A binder for this bacterial ferredoxin faces a mixed surface, where leucines, an isoleucine and aromatic rings lie among charged side chains on helices and loops. The chemical problem is to cover nonpolar groups without stranding charges away from water or a partner.

Target sequence: MAKGKNVKHIINKSWCKGCGICVHFCPKQVLELNSDEKAVAVRPEDCIACKLCELRCPDLAIQILVEEE

Starting minibinder, 80 residues: SDARETFYFFANGFRPNLIDAGVDVSKFDEGMDLFDDEDYDDALDLFEEVADDYADKGHKEKGARAKEKFRKNIDLVKNS

Structure prediction before any mutation:
């Protein structure tokens, strides 16, 4: 539940190389690789804003923006 | 720790981007040795220089983000 918390997933597909780190380690399975092997948020409402995907992305393709309330 | 593991995922995965851009990775590798020895401030100084070198090779925006990511990861490690 994202009530009181608004999470925006900014994914730069030109930088993303499809390594799958973010998909593998997302605890809520928010992310998947699309048919072009680019990360996409398919269940953004399940995100807990842990920021592991942002911190670990070796290509800097993912940003997590959190707006409280 | 999770913070050290997170840093290694980022840094080891970023290194190929440096090679592809023609950045000399000897400074990056020295930074990794300092990180392994827990000399975090000295390691960060080198990682920031590496990010600037990467930016200078035509990757201005991505290099700036890499610099911020090195800072954030090192800060998390120091506070963990």
């Amino acid at each position: 539940m994202a009530k009181g918390k608004n999470v925006k997933h900014i994914i730069n597909k030109s930088w993303c190389k499809g390594c799958g780190i973010c998909v593998h380690f997302c605890p809520k399975q928010v992310l998947e690789l699309n048919s072009d092997e680019k990360a996409v948020a398919v269940r953004p409402e399940d995100c807990i804003a842990c920021k592991l995907c942002e911190l670990r992305c070796p290509d800097l393709a993912i940003q997590i923006l959190v707006e409280e309330e | 720790s999770d913070a050290r593991e997170t840093f290694y995922f980022f840094a080891n995965g970023f290194r190929p981007n440096l090679i592809d851009a023609g950045v000399d990775v000897s400074k990056f590798d020295e930074g990794m040795d300092l990180f392994d020895d827990e000399d975090y401030d000295d390691a960060l100084d080198l990682f920031e220089e590496v990010a600037d070198d990467y930016a200078d090779k035509g990757h201005k925006e991505k290099g700036a983000r890499a610099k911020e990511k090195f800072r954030k990861n090192i800060d998390l490690v120091k506070n963990s």

All complexes here are modeled, so the structures and binding outcomes are predictions, not measurements. Each round edits the best design so far, called the reference.

## Round 1

Q: What does F10D do in binder helix 1?

A: Predicted binding is greatly reduced. F10 rests against target R56 and L60, whereas aspartate only grazes the site, probably leaving nonpolar surface uncovered.

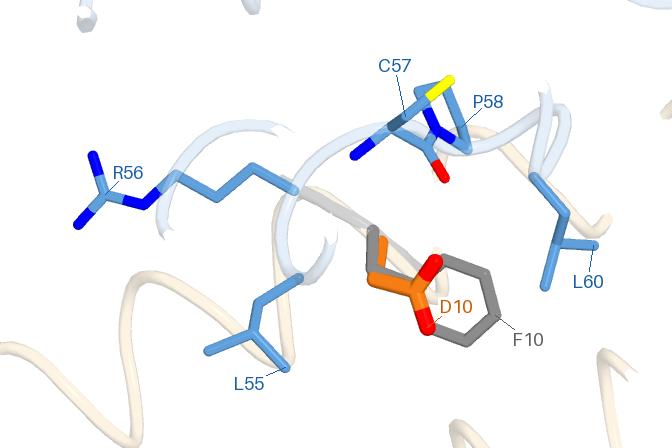
F10D beside target L55, R56 and L60, with the old side chain gray, the new one orange and target residues blue. Only one of the repeated predictions is pictured each time, with dashes for its possible hydrogen bonds; a bond that most other predictions lack is treated as absent in the text.

## Round 2

Q: How does K62L/A66V fare in helix 4?

A: It gives a much poorer predicted binder. Leucine keeps the lysine's contacts with target W15 and L60 but loses D59. Valine presses on target L60, while binder F10 loses its packing. Crowding is possible, but neither edit is tested alone.

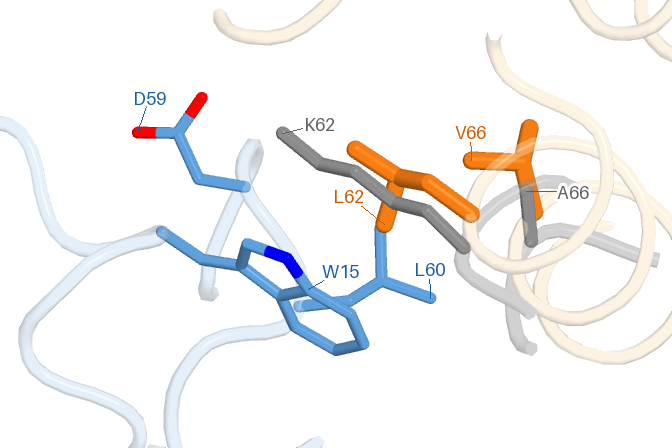
K62L/A66V with target W15, D59 and L60.

## Round 3

Q: What follows from D2E in helix 1?

A: Predicted binding is essentially unchanged. Aspartate skims target R56, and the longer glutamate reaches target L52. Binder R65 meanwhile stops packing against target Q63. The edit is not kept.

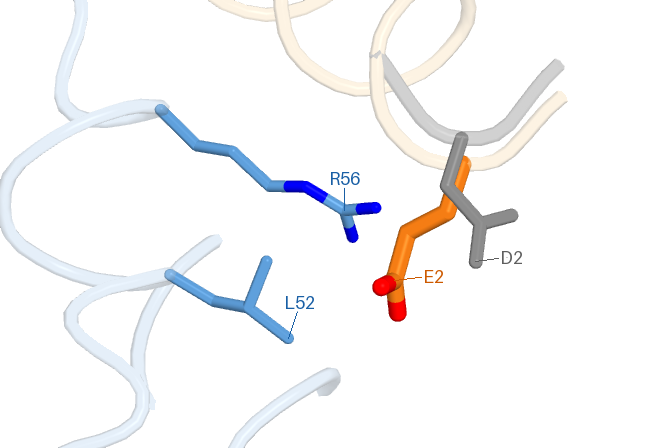
D2E near target L52 and R56.

## Round 4

Q: What is the effect of F14A in helix 1?

A: The predicted effect is negative. Both side chains only brush target P58, so the ring may matter by supporting its neighbors. Without it, binder K62 leaves target D59 and binder L76 leaves target L55.

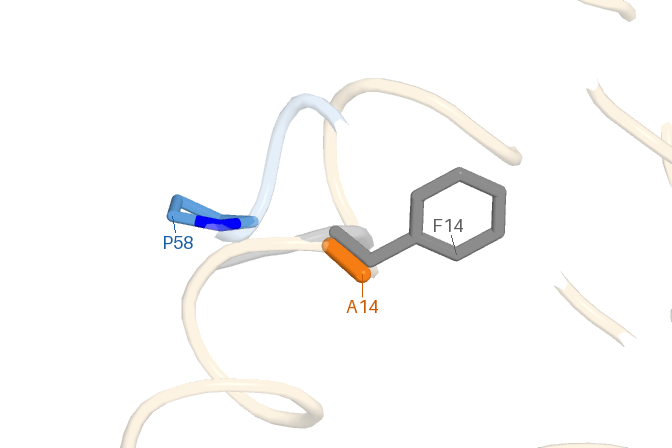
F14A beside target P58.

## Round 5

Q: How does E5Q/K62S, in helices 1 and 4, compare?

A: The pair is predicted to be harmful. Position 5 loses a faint contact with target R56. Serine retains target W15 but not D59 or L60, although binder R65 and A66 now cover that leucine. Either edit could be responsible.

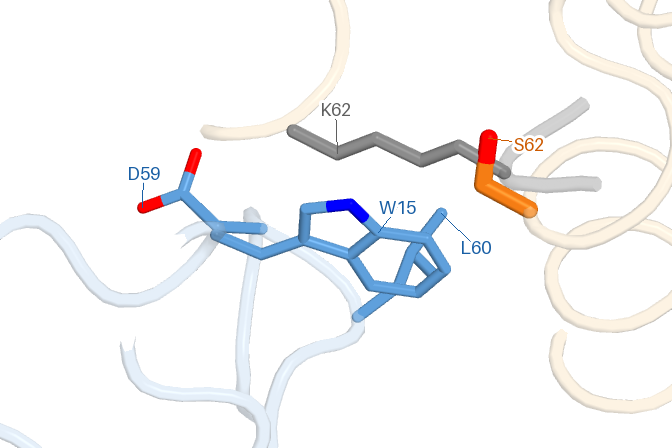
K62S with target W15, D59 and L60.

## Round 6

Q: What happens with D33E/K69L, in helices 2 and 4?

A: Predicted binding is improved, and both edits enter the reference. Position 33 has no lasting target contact either way. K69 hydrogen-bonds to the target E54 backbone and lies against E54, L55 and L60, of which leucine keeps only L60. Binder R65 gains a salt bridge to target E54 and a hydrogen bond to the target I62 backbone, suggesting that removing the lysine makes way for the arginine.

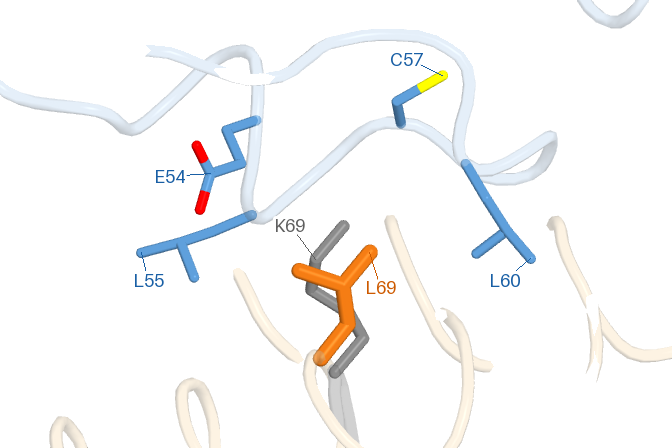
K69L among target E54, L55, C57 and L60.

## Round 7

Q: What comes of F14W/L69K, in helices 1 and 4?

A: The predicted effect is strongly negative. Tryptophan, like phenylalanine, hardly meets target P58 and L60. Lysine recovers its old contacts, and binder R65 loses both new bonds. This supports competition between the two positive side chains, though the tryptophan may also contribute.

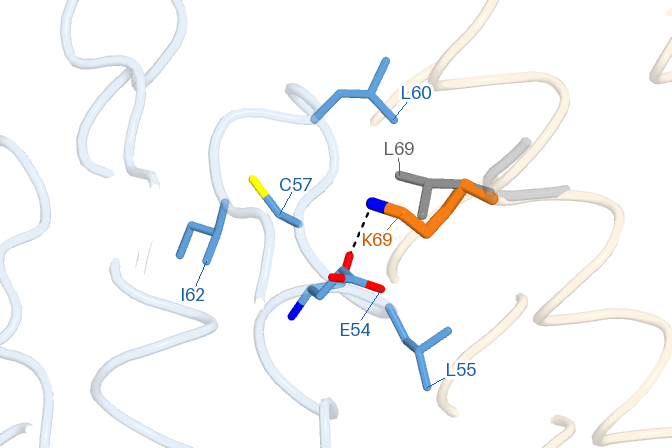
L69K with target E54, L55, L60 and I62.

## Round 8

Q: How does F9R fare in helix 1?

A: The result is a poorer predicted binder. F9 spans target I21, F25 and R56. Arginine holds only F25 and puts its charge near R56, which probably repels it. Binder T6 and N17 also lose hydrogen bonds.

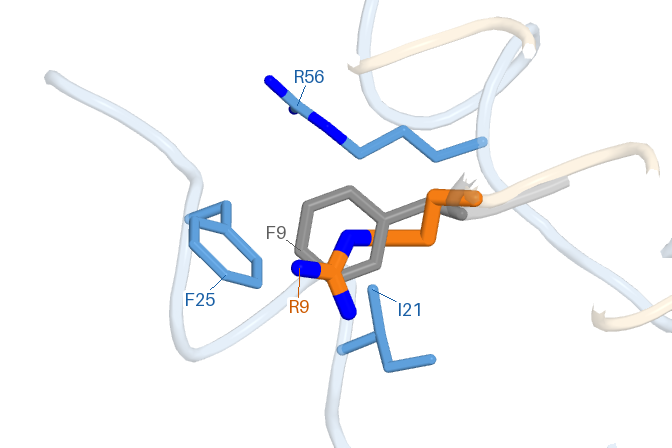
F9R facing target I21, F25 and R56.

## Round 9

Q: What does K62V/A66L do in helix 4?

A: It is predicted to be harmless but offers no gain, so the reference stays. Position 62 keeps target W15 and releases L60, which position 66 still covers. New packing by binder T6 and L76 may offset the loss of binder N17's hydrogen bonds.

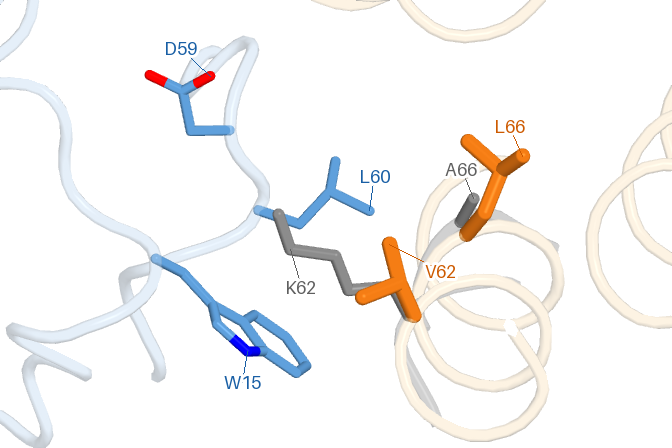
K62V/A66L near target W15, D59 and L60.

## Round 10

Q: What about G13M in helix 1?

A: Predicted binding stays about level, and glycine remains. Methionine lies against target I21 and P58, where glycine scarcely reaches P58. Losses elsewhere, including binder L69's contact with target L60, may cancel the added packing.

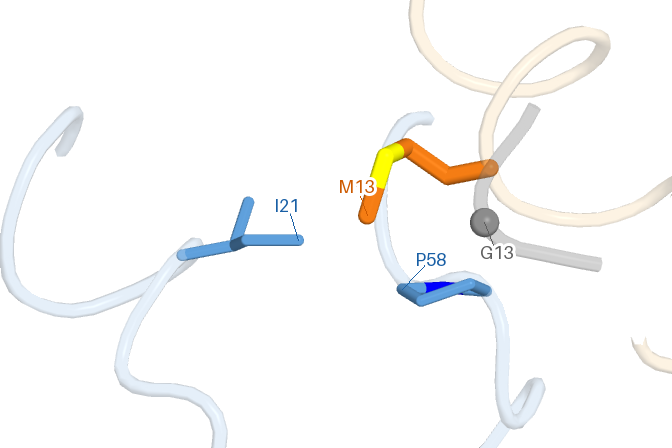
G13M beside target I21 and P58.

## Round 11

Q: How does F14M/K62T, in helices 1 and 4, compare?

A: Predicted binding is sharply reduced. Position 14 still grazes target P58 and L60, and position 62 still meets target W15 and L60. The contacts do not explain the drop.

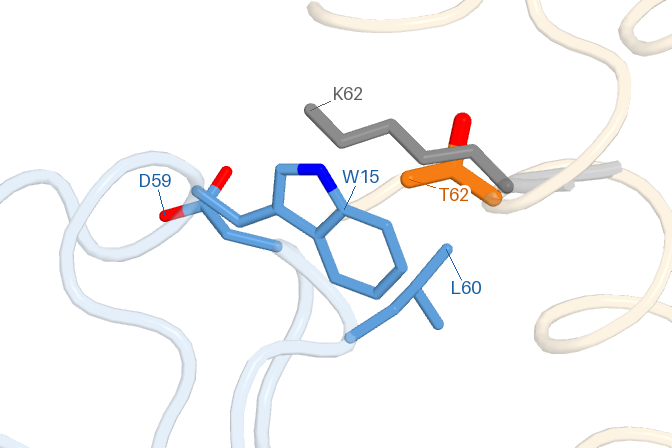
K62T with target W15, D59 and L60.

## Round 12

Q: What follows from F10H in helix 1?

A: It is predicted to be harmful. Packing against target R56 and L60 fades to glancing contact. Histidine is aromatic but smaller and more polar, so together with F10D it suggests a need for hydrophobic bulk.

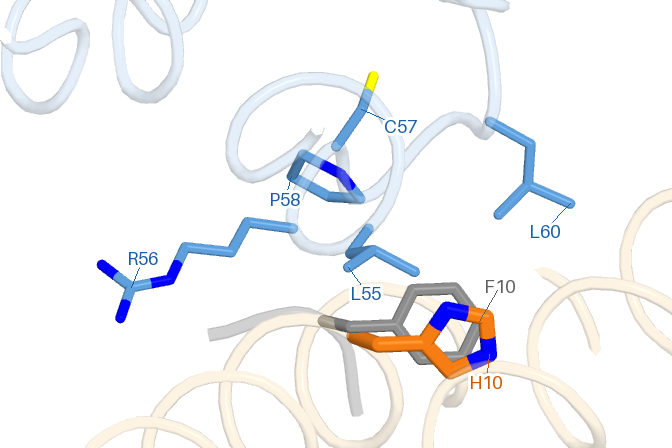
F10H near target L55, R56 and L60.

## Round 13

Q: What happens with N73W in helix 4?

A: This is a far poorer predicted binder. Both residues touch target L55 and hydrogen-bond to its backbone. However, binder T6 loses its packing on target L55 and its hydrogen bond to R56, and binder F9 also leaves target R56. The large ring may displace helix 1.

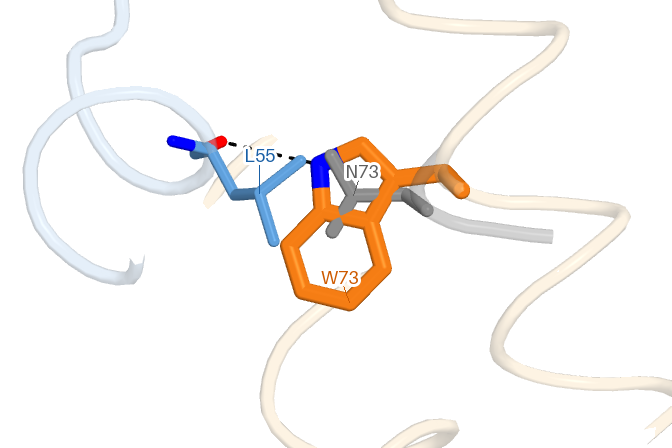
N73W beside target L55.

## Round 14

Q: What is the effect of L69V in helix 4?

A: It is predicted to be helpful and joins the reference. Valine contacts target L60 as leucine does, while binder T6 loses its hydrogen bond to target R56. A smaller side chain may fit more easily, but the contacts show no clear cause.

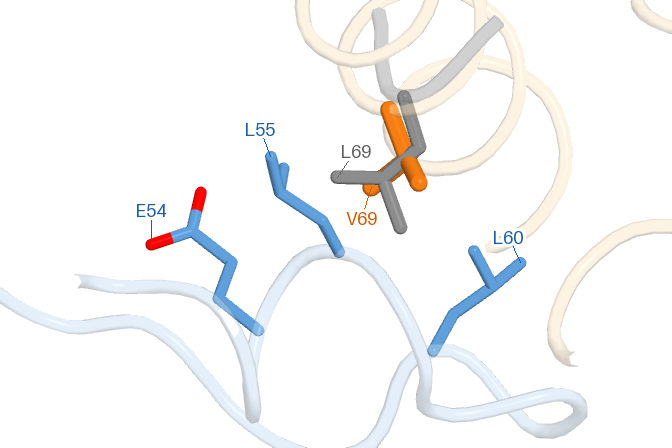
L69V with target E54, L55 and L60.

## Round 15

Q: How does D42E fare in helix 3?

A: The predicted effect is neutral, and the edit is dropped. Neither acid makes a stable contact with the target, and the charge is conserved.

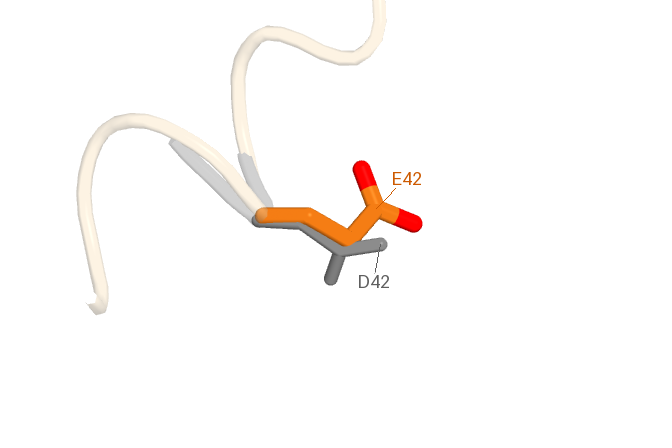
D42E, with no target residue close enough to draw.

## Round 16

Q: What does F9Y do in helix 1?

A: Predicted binding is about the same, so F9 stays. Tyrosine covers target I21, F25 and R56 too, suggesting that the shared ring is what counts. Binder T6 regains its hydrogen bond to target R56, while binder F14 slips off target L60.

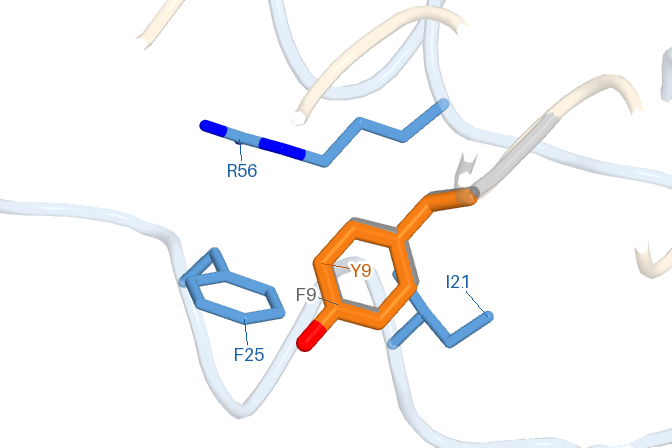
F9Y facing target I21, F25 and R56.

## What this target wants

The best design, from round 14, carries D33E/K69V and is a far better predicted binder than the start.

Final sequence: SDARETFYFFANGFRPNLIDAGVDVSKFDEGMELFDDEDYDDALDLFEEVADDYADKGHKEKGARAKEVFRKNIDLVKNS

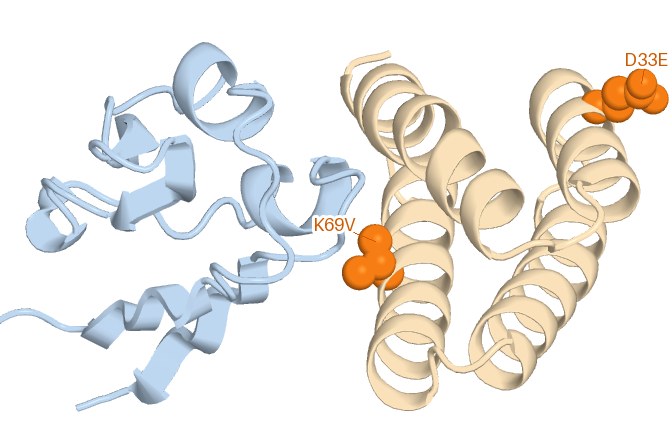
The final complex, with the target pale blue, the binder pale orange and the D33E/K69V side chains as orange spheres.

On binder helix 1, the predictions favor phenylalanine or tyrosine at 9, over target I21, F25 and R56, and phenylalanine at 10, over target R56 and L60. They also favor keeping F14. Binder T6 and N17 flank these rings, with N17 hydrogen-bonding to target K17, D59 and the P58 backbone.

On helix 4, they favor a compact nonpolar residue at 69 against target L60, with valine ahead of leucine. This apparently leaves binder R65 free to bond with target E54 and I62. Binder E61 and K62 cover target W15, while binder K72, N73 and L76 gather around target L55. Lysine is the cautious choice at 62, though its replacements all come in paired edits and one pair is tolerated.

The predictions argue against aspartate or histidine at 10, arginine at 9, alanine at 14, tryptophan at 73 and probably lysine at 69. An added contact, as at 2 or 13, need not improve predicted binding when others are lost.